The target is the Gcv operon activator from Alphaproteobacteria, possibly just one domain of it: MRHNDIQLARLRPFEAAARLESFTRAAEELGLTQTAVSRQIGQLEEELGLRLFERRNRAVFLTEEGRRLGQVAGDALAAIRAEVAAIRGSRDPDTVVLRCQLCEAFYWLMPRLSDFHANHPEVQLQLVSALAPLTEATEPFDIALQTTGRASGSARLLFTAADSIFPVCAPSLLADHPDPISPETLGNLPLLSHRVTPQDWFDWPEWFAATGIPRPSRLRIVSFDSYPLVLQAAVTGQGVALGWKRTVSDMIADGKLRAACHQHVDRPNEISVFRGSRRSNYTAVDSLVSWLQAELT

The starting binder is a 75-residue minibinder: HEAIEEEFEFLFFFLRDNINSEELMKELKELMREFRRLERDGGDEDDFDKLREKMQEFFQKILQYIFRRSRRRRR

Predicted structure:
């Protein structure tokens, strides 16, 4: 048996750096210097004989070992914090904090939270809409939902869910066309696009490539600075947008939008659901997780 | 700051399409005016962080409105 004990004082800087994937943000959270955090992590790596982080292009990333240790350290520190709160009589065991990124929060989650609340009135749900990935969260959360591939640090993945991406438009745009249109006809219609810099959103070039549909030689692209504007333009008949099924399903059910063609791109792991570092009330958190899994799958 | 403007657009269309509350829409417009003032006057990052906090508080008001409405009627 090795006698090389882990210094427990090093776990706090490590856990914060793993969760945030940032020595600078970990230092800010802990009231330490970045140099102190980096030194503590370097000493932990030396004691373990393992690398827990990699540095690339001025960014810090977890190794697989770093992610695993970060998840365990996070769980242990969360358990200790929860017990201290219980001893102090300041526990809030029925409050559950759900962090959700903007598109899912506004188009999918909030319309459905009434059902959760009706079935679990004892659970005090607090929803945090997220502008930034999990590595930039400033407050603890129990559960988070974000697009797969966004930075998640050491957060523990619970499950993923699928989504489907297909062209949508107002029914009036296609009044003189077959129902549904062939995908080749898309070249004759304005295609609505969400402009981002850098362009890392799934957009029309990716959709044509993924479906294998030959890209029309001439495309009429109309660009907008935000996705809500793209959807509004589609609803008012200005062209065809790419819709995610979860985002547009209610608009389709209400008759504001329809699928323009049969073709779609399935992404089996488009959405990721994570466990956070906040104090655990197994019954309340399990109720939310079970509900999310039922609604997303 | 583009992220803040995008969130205001999510909030605007959500309120218009789902809530139809003049009080909440007025409050949203006041927050949007504050954002525009900060952009014009050269607000620092602390000013924008305070605005983000106000936006999160406003988001919680929307959730409470939704929960109170659902108690009166079921969807």
């Amino acid at each position: 048996m090795r006698h090389n004990d882990i210094q427990l004082a090093r776990l706090r800087p490590f856990e914060a750096a793993a969760r945030l994937e940032s020595f600078t943000r970990a230092a800010e959270e802990l009231g330490l210097t970045q140099t102190a955090v980096s030194r503590q992590i370097g000493q932990l790596e030396e004691e373990l004989g393992l690398r827990l982080f990699e540095r690339r292009n001025r960014a810090v990333f977890l190794t697989e070992e770093g992610r695993r240790l970060g998840q365990v350290a996070g769980d242990a520190l969360a358990a200790i914090r929860a017990e201290v709160a219980a001893i102090r009589g300041s526990r809030d065991p029925d409050t559950v904090v759900l962090r959700c990124q903007l598109c899912e929060a506004f188009y999918w989650l909030m319309p459905r939270l009434s059902d959760f609340h009706a079935n679990h009135p004892e659970v005090q749900l607090q929803l945090v809409s997220a502008l930034a990935p999990l590595t930039e969260a400033t407050e603890p959360f129990d559960i988070a939902l974000q697009t797969t591939g966004r930075a998640s640090g050491s957060a523990r993945l619970l499950f993923t869910a699928a989504d489907s991406i297909f062209p949508v438009c107002a029914p009036s745009l296609l009044a003189d066309h077959p129902d549904p249109i062939s995908p080749e006809t898309l070249g004759n219609l304005p295609l609505l696009s969400h402009r981002v810099t850098p362009q890392d959103w799934f957009d029309w070039p990716e959709w044509f490539a993924a479906t294998g549909i030959p890209r029309p030689s001439r495309l009429r692209i109309v660009s907008f600075d935000s996705y809500p504007l793209v959807l509004q333009a589609a609803v008012t008949g200005q062209g065809v947008a790419l819709g995610w099924k979860r985002t547009v399903s209610d608009m389709i059910a209400d008759g504001k939008l329809r699928a323009a063609c049969h073709q779609h791109v399935d992404r089996p792991n488009e959405i990721s659901v994570f466990r956070g570092s906040r104090r655990s009330n197994y019954t309340a958190v399990d109720s939310l997780v079970s509900w999310l899994q039922a609604e997303l799958t | 700051h583009e992220a803040i403007e995008e969130e205001f657009e999510f909030l605007f269309f959500f309120l218009r399409d789902n809530i139809n509350s003049e009080e909440l829409m007025k409050e949203l417009k006041e927050l949007m005016r504050e954002f525009r003032r900060l952009e014009r006057d050269g607000g620092d990052e602390d000013d924008f962080d305070k605005l983000r906090e106000k936006m999160q508080e406003f988001f919680q008001k929307i959730l409470q409105y939704i929960f109170r409405r659902s108690r009166r009627r079921r969807r």

The site centres on a hydrophobic helical face of the target, made of Leu102, Cys103, Phe106, Tyr107 and Met110. On one side lie Ser226, Pro228, Leu229 and Gln232, and on the other are Leu113, His117 and a strand running from Leu125 to Ser129. The binder lays helices 1 and 3 across this surface.

All structures and effects here are computed by modelling the interface, and none is measured. Each design is compared with the parent, the best design up to that point, and mutations always refer to the binder.

## Design 1: position 56 and the tail

Q56E+R75G gives a predicted loss. The parent's Gln56 hydrogen-bonds to the backbone of target Leu127 and rests against Val128, while the binder's terminal Arg75 has no stable contact. Glutamate lacks the amide's hydrogen-bond donor, which may matter, but the variant has no reliable pose in which to check.

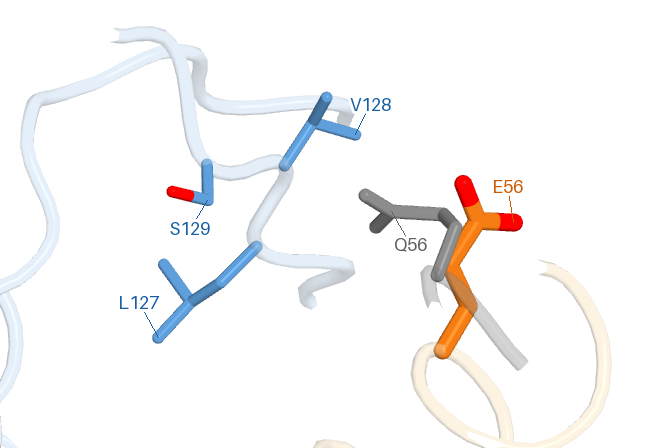
Q56E beside target Leu127, Val128 and Ser129, with the old side chain gray, the new one orange and target residues blue. In every panel, a dashed line is a polar contact in that particular model; the text goes by what most predictions agree on, which may be fewer bonds.

## Design 2: positions 13 and 56

F13W+Q56W brings a large predicted loss. Binder Phe13, on helix 1, normally lies against target Pro228, Leu229 and Gln232, and Gln56 meets the target strand. Tryptophan could crowd either spot, though the complex is too uncertain to say which.

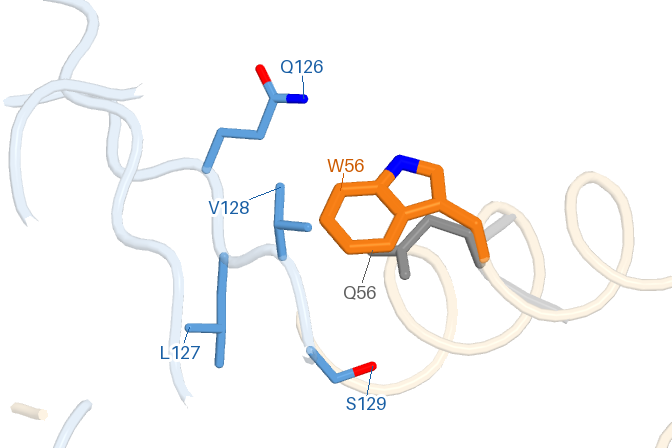
Q56W laid onto the parent's pose, near target Gln126 to Ser129.

## Design 3: positions 16 and 70

With R16H+S70I, the predicted loss is again large. In the parent, Arg16 hydrogen-bonds to target Gln232, while Ser70 only grazes target Ser114. Histidine has less reach and isoleucine needs more room, but without a dependable pose both explanations are guesses.

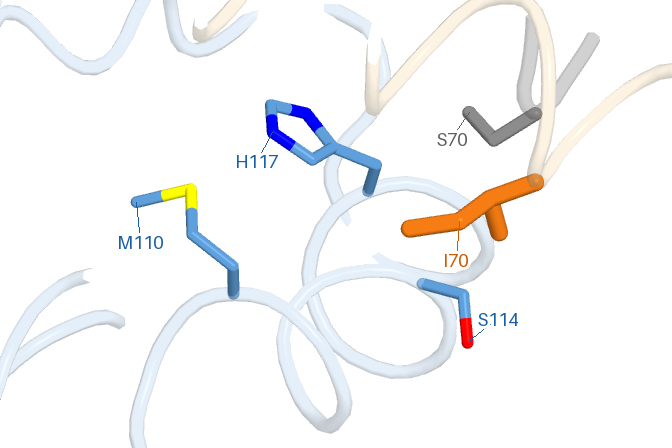
S70I with target Met110, Ser114 and His117.

## Design 4: along helix 3

Q60E+L63M+R74E leads to a large predicted loss. The parent's Gln60 hydrogen-bonds to the backbone of target Leu127, its Leu63 brushes Leu113 and Leu127, and its Arg74 leans on Ala118. The variant cannot be placed confidently. Removing the donor at 60 and adding negative charge are both possible causes.

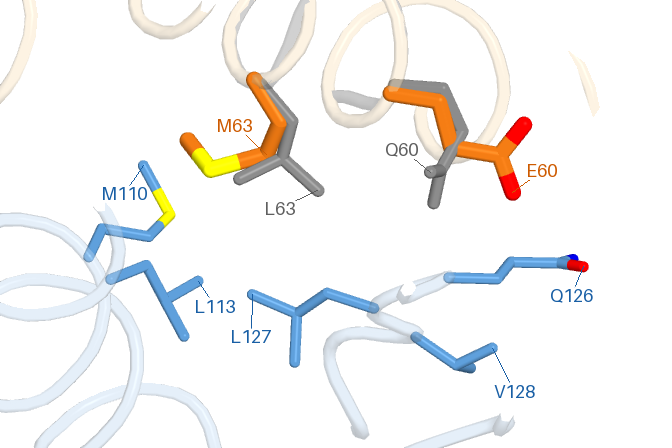
L63M and Q60E laid onto the parent's pose, near target Met110, Leu113 and Gln126 to Val128.

## Design 5: positions 11 and 59

L11T+F59L produces a large predicted gain and becomes the parent. Binder Thr11 touches target Phe106, as leucine did. Binder Leu59 keeps the phenylalanine's contacts with Phe106, Met110 and Leu127 but draws back from Val128 and Ser129, and binder Ile66 loosens its hold on Met110.

Added contact therefore does not explain the gain. Smaller side chains may let the helices settle more comfortably around Phe106, although neither mutation can take the credit alone.

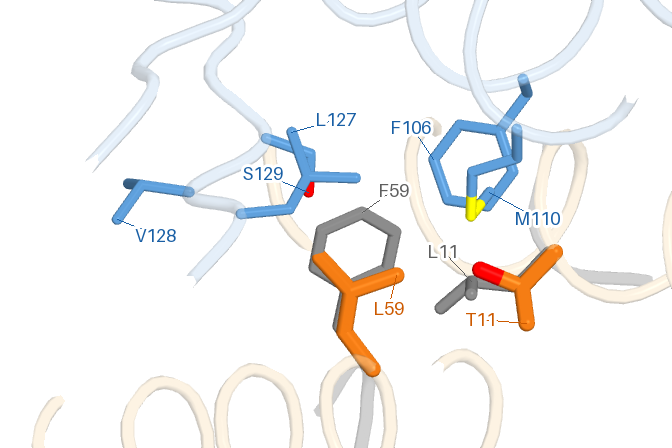
F59L and L11T with target Phe106, Met110 and Leu127 to Ser129.

## Design 6: positions 3 and 10

A3E+F10Y adds a predicted gain, and both mutations are carried forward. Binder Glu3 touches target Leu131, as alanine did. Binder Tyr10 occupies the same pocket as phenylalanine, among target Leu102, Cys103, Phe106, Tyr107 and Pro228. The ring preserves the hydrophobic packing, but no hydrogen bond appears for its hydroxyl, so the contacts leave the improvement unexplained.

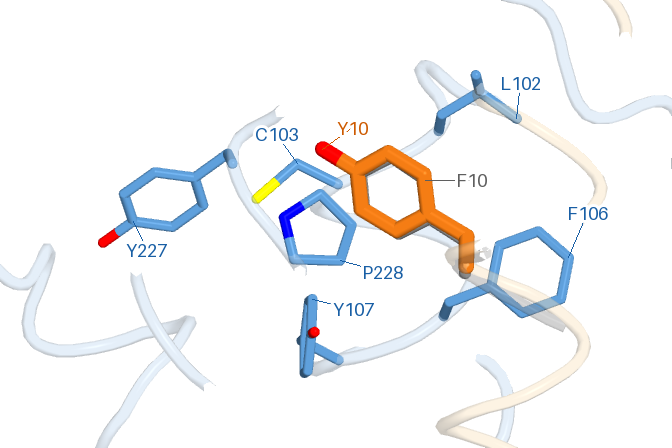
F10Y among target Leu102, Cys103, Phe106, Tyr107, Tyr227 and Pro228.

## Design 7: positions 6, 9 and 56

E6Y+E9D+Q56K leaves the prediction essentially unchanged, so the parent stays. Binder Tyr6 keeps the contact with target Ser226 and adds Leu131. Binder Asp9 retains the hydrogen bond to Ser226 while trading Leu229 for Pro228.

Binder Lys56 gives up Val128 for a salt bridge to target Glu139, but binder Glu53 now also sits near that carboxylate. The attraction and repulsion may offset each other.

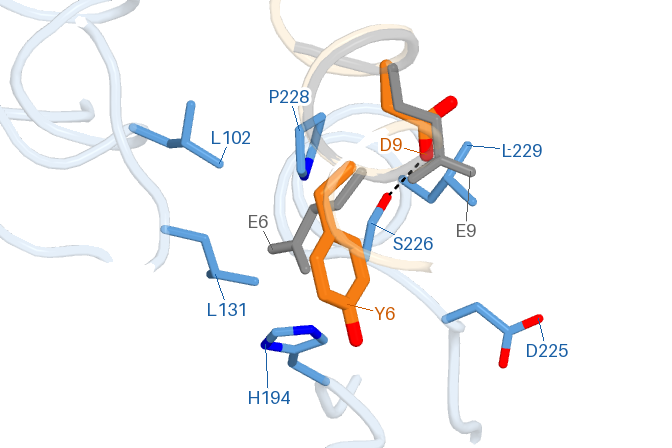
E6Y and E9D near target Leu131, Ser226, Pro228 and Leu229.

## Design 8: positions 10 and 13

Y10W+F13Y incurs a large predicted loss. Binder Trp10 keeps the tyrosine's partners and extends to target Tyr227 and Leu231, while binder Tyr13 holds Pro228 and Gln232 but loses Leu229. Elsewhere, binder Glu6 and Leu59 pick up Pro228 and Val128, respectively. Despite this broader contact, the larger rings may sit poorly or displace helix 1.

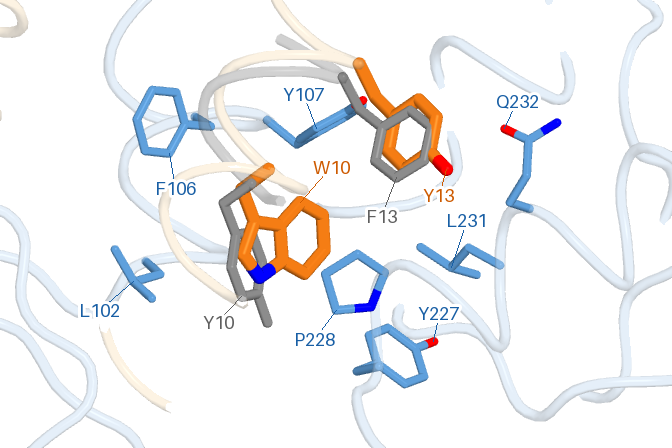
Y10W and F13Y near target Phe106, Tyr107, Tyr227, Pro228, Leu231 and Gln232.

## Design 9: positions 10 and 17

For Y10F+D17L, the model predicts a large loss. Binder Leu17 replaces the aspartate's salt bridge to target Lys256 with packing against Lys256 and Met251. The restored Phe10 no longer reaches target Leu102 or Phe106, and binder Phe13 moves from Leu229 toward Tyr107, Leu231 and Met251.

Helix 1 seems to have shifted. Phenylalanine made the full set of pocket contacts in the starting binder, so the missing hydroxyl need not be the cause.

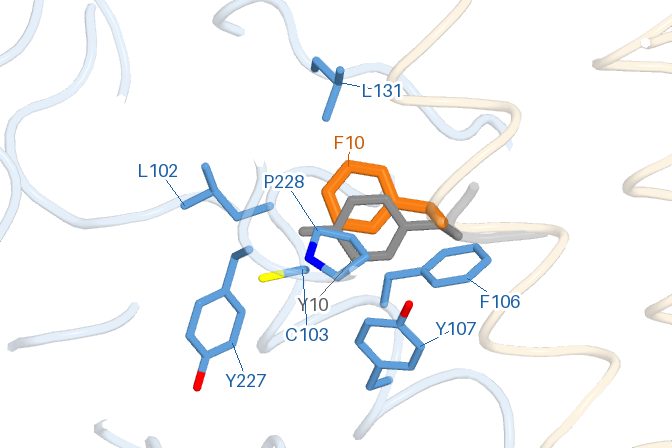
Y10F with target Leu102, Cys103, Phe106, Tyr107 and Pro228.

## Design 10: along helix 1

E6Q+F13L+F14L results in a large predicted loss. Binder Leu13 loses target Leu229, binder Leu14 keeps Phe106 and Met110 but loses Pro111, and the salt bridge from binder Asp17 to Lys256 disappears. New contacts from binder Gln6 and Glu3 to Leu131, and from Phe67 to Leu125, do not compensate. Leucine probably covers these hydrophobic patches less well than a broad ring.

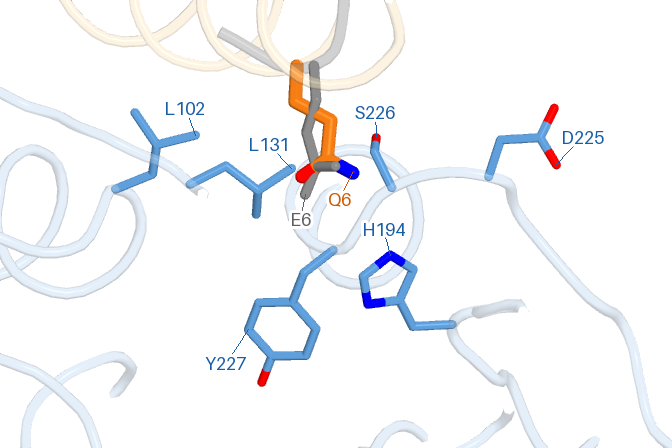
E6Q near target Leu131, Asp225 and Ser226.

## Design 11: positions 60 and 71

A large predicted loss follows Q60I+R71Y. The parent's Gln60 lies against target Gln126 and hydrogen-bonds to the Leu127 backbone, while its Arg71 hydrogen-bonds to His117. Isoleucine's side chain cannot make such a bond, and tyrosine has a very different shape from arginine. No trustworthy pose emerges to separate their effects.

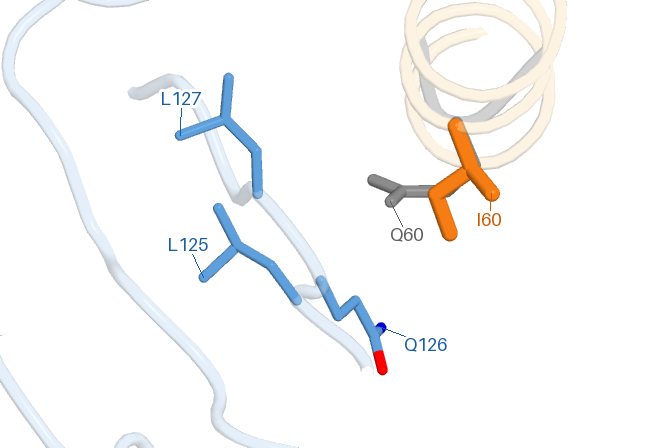
Q60I laid onto the parent's pose, beside target Leu125, Gln126 and Leu127.

## Design 12: positions 9 and 14

E9P+F14G causes a large predicted loss. It removes binder Glu9, which hydrogen-bonds to target Ser226 and touches Leu229, along with the Phe14 ring that covers target Phe106, Met110 and Pro111. Proline and glycine both tend to destabilize helices, so helix 1 itself may suffer, though the modelled complex is too uncertain to show this.

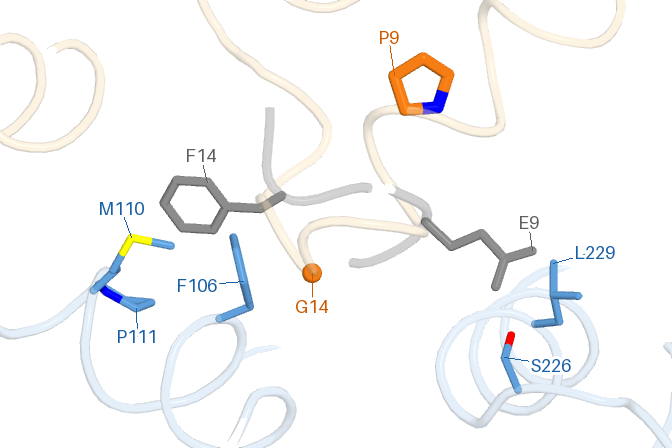
F14G and E9P laid onto the parent's pose, near target Phe106, Met110, Pro111, Ser226 and Leu229.

## Design 13: positions 10 and 13

Y10L+F13R also comes with a large predicted loss. Binder Leu10 retains target Leu102, Tyr107 and Pro228 but falls short of Cys103 and Phe106. Binder Arg13 abandons Pro228 and Leu229 and only skims Gln232. The likely problem is an underfilled pocket next to a hydrophobic patch that the charged side chain leaves uncovered.

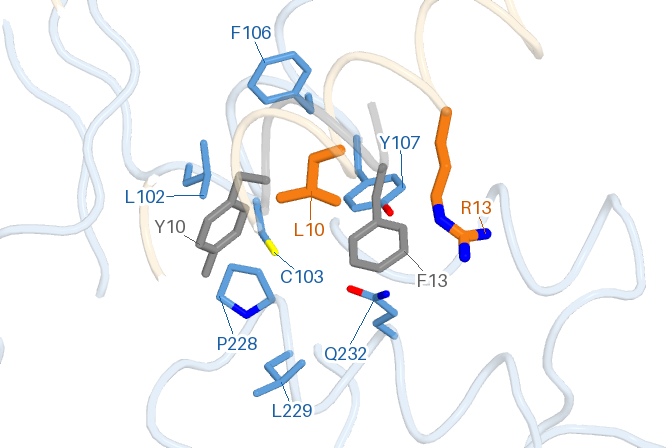
Y10L and F13R with target Cys103, Phe106, Tyr107, Pro228, Leu229 and Gln232.

## Design 14: positions 17 and 66

D17Y+I66M registers a predicted loss. Binder Met66 packs against target Met110, which isoleucine only brushed. Binder Tyr17 exchanges the Lys256 salt bridge for a hydrogen bond to target Gln232, and binder Arg16 loses its own bond to that glutamine. These polar losses may outweigh the closer packing.

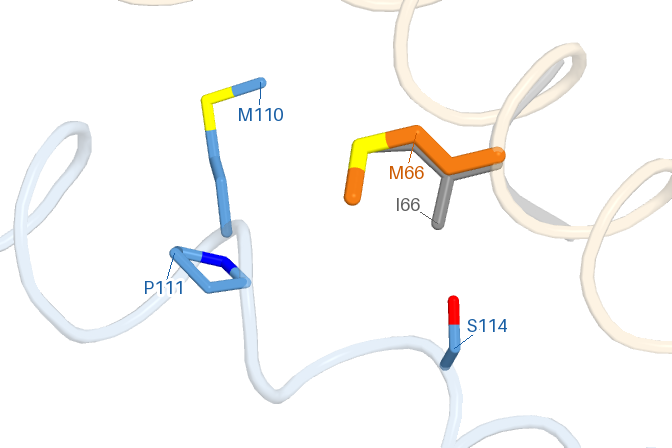
I66M beside target Met110, Pro111 and Ser114.

## Design 15: positions 16 and 59

The prediction for R16H+L59E is a loss. Binder His16 makes no lasting contact where arginine bonded to target Gln232. Binder Glu59 keeps Met110, Leu127 and Ser129 and forms hydrogen bonds to the Ser129 side chain and backbone, but it leaves Phe106. Those bonds may not repay the cost of putting a carboxylate in hydrophobic surroundings.

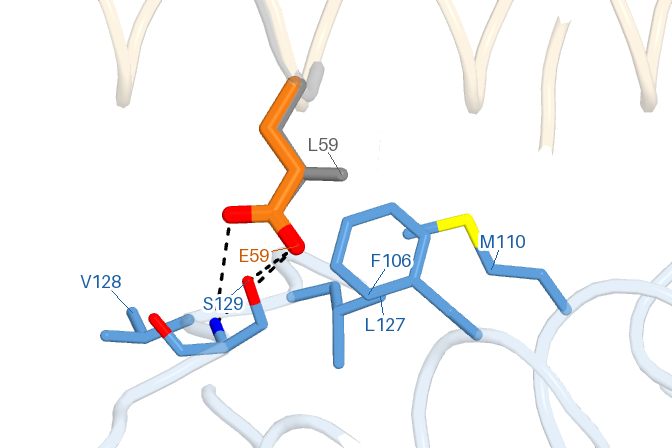
L59E with target Phe106, Met110 and Leu127 to Ser129.

## Design 16: positions 10 and 13

Y10R+F13W suffers a large predicted loss. The parent's Tyr10 fills the pocket beside target Phe106 and Tyr107, and its Phe13 covers Pro228 and Leu229. Arginine would bring charge into that pocket, with a bulkier ring next door. Either could be disruptive, but the pose is unresolved.

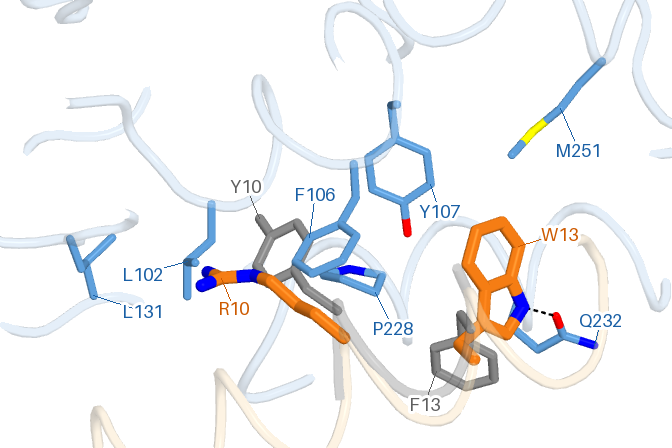
Y10R and F13W near target Leu102, Phe106, Tyr107, Pro228 and Gln232.

## Design 17: positions 9, 66 and 71

E9I+I66L+R71E yields a predicted gain and is kept. Binder Ile9 packs on target Ser226 and Pro228, giving up the glutamate's Leu229 contact and its hydrogen bond to Ser226, which now bonds to binder Glu6 instead. Binder Leu66 packs on Met110, and its backbone hydrogen-bonds to target Ser114. Binder Glu71 preserves a hydrogen bond to His117, plausibly because histidine can donate as well as accept.

Closer packing with polar partners still satisfied could account for the gain, but the individual contributions are unknown.

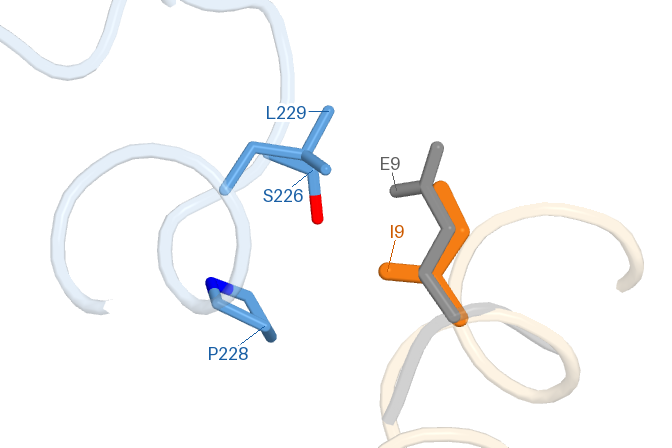
E9I with target Ser226, Pro228 and Leu229.

## The resulting binder

Design 17 is the best overall, with a confidently modelled interface and a large predicted gain over the start. It carries A3E+E9I+F10Y+L11T+F59L+I66L+R71E.

Its sequence is: HEEIEEEFIYTFFFLRDNINSEELMKELKELMREFRRLERDGGDEDDFDKLREKMQEFLQKILQYLFRRSERRRR

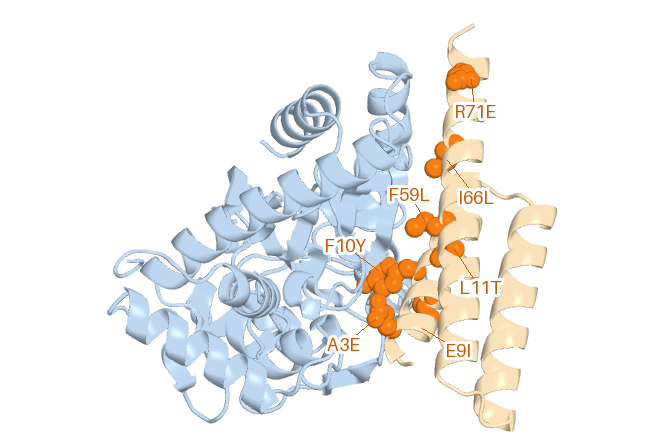
The final complex, with the target pale blue, the binder pale orange and side chains that differ from the start as orange spheres.

## What this target wants

The predictions favor an aromatic core on binder helix 1: Tyr10 in the pocket by target Phe106 and Tyr107, Phe13 over Pro228 and Leu229, and Phe14 over Phe106 and Met110. Beside these, they favor a small threonine at 11 and accommodate isoleucine at 9. On helix 3, they favor leucines at 59, 63 and 66 around target Met110 and Leu127, with Phe67 against Leu113 and His117.

At the rim, the favored binder offers hydrogen-bonding side chains: Glu6 for target Ser226, Glu7 for Ser129, Arg16 for Gln232, Gln60 for the Leu127 backbone and Glu71 for His117. Asp17 also looks worth keeping, although its salt bridge to Lys256 is absent from the final model.

The predictions argue against larger rings or leucine at 10 and 13, charge at 10, 13 or 59, helix breakers in helix 1, and replacing Arg16 or Gln60. Because every mutation came with others, these preferences are inferences from combinations. Across the designs, how well side chains suit the hydrophobic face seems to matter more than how much of the target they touch.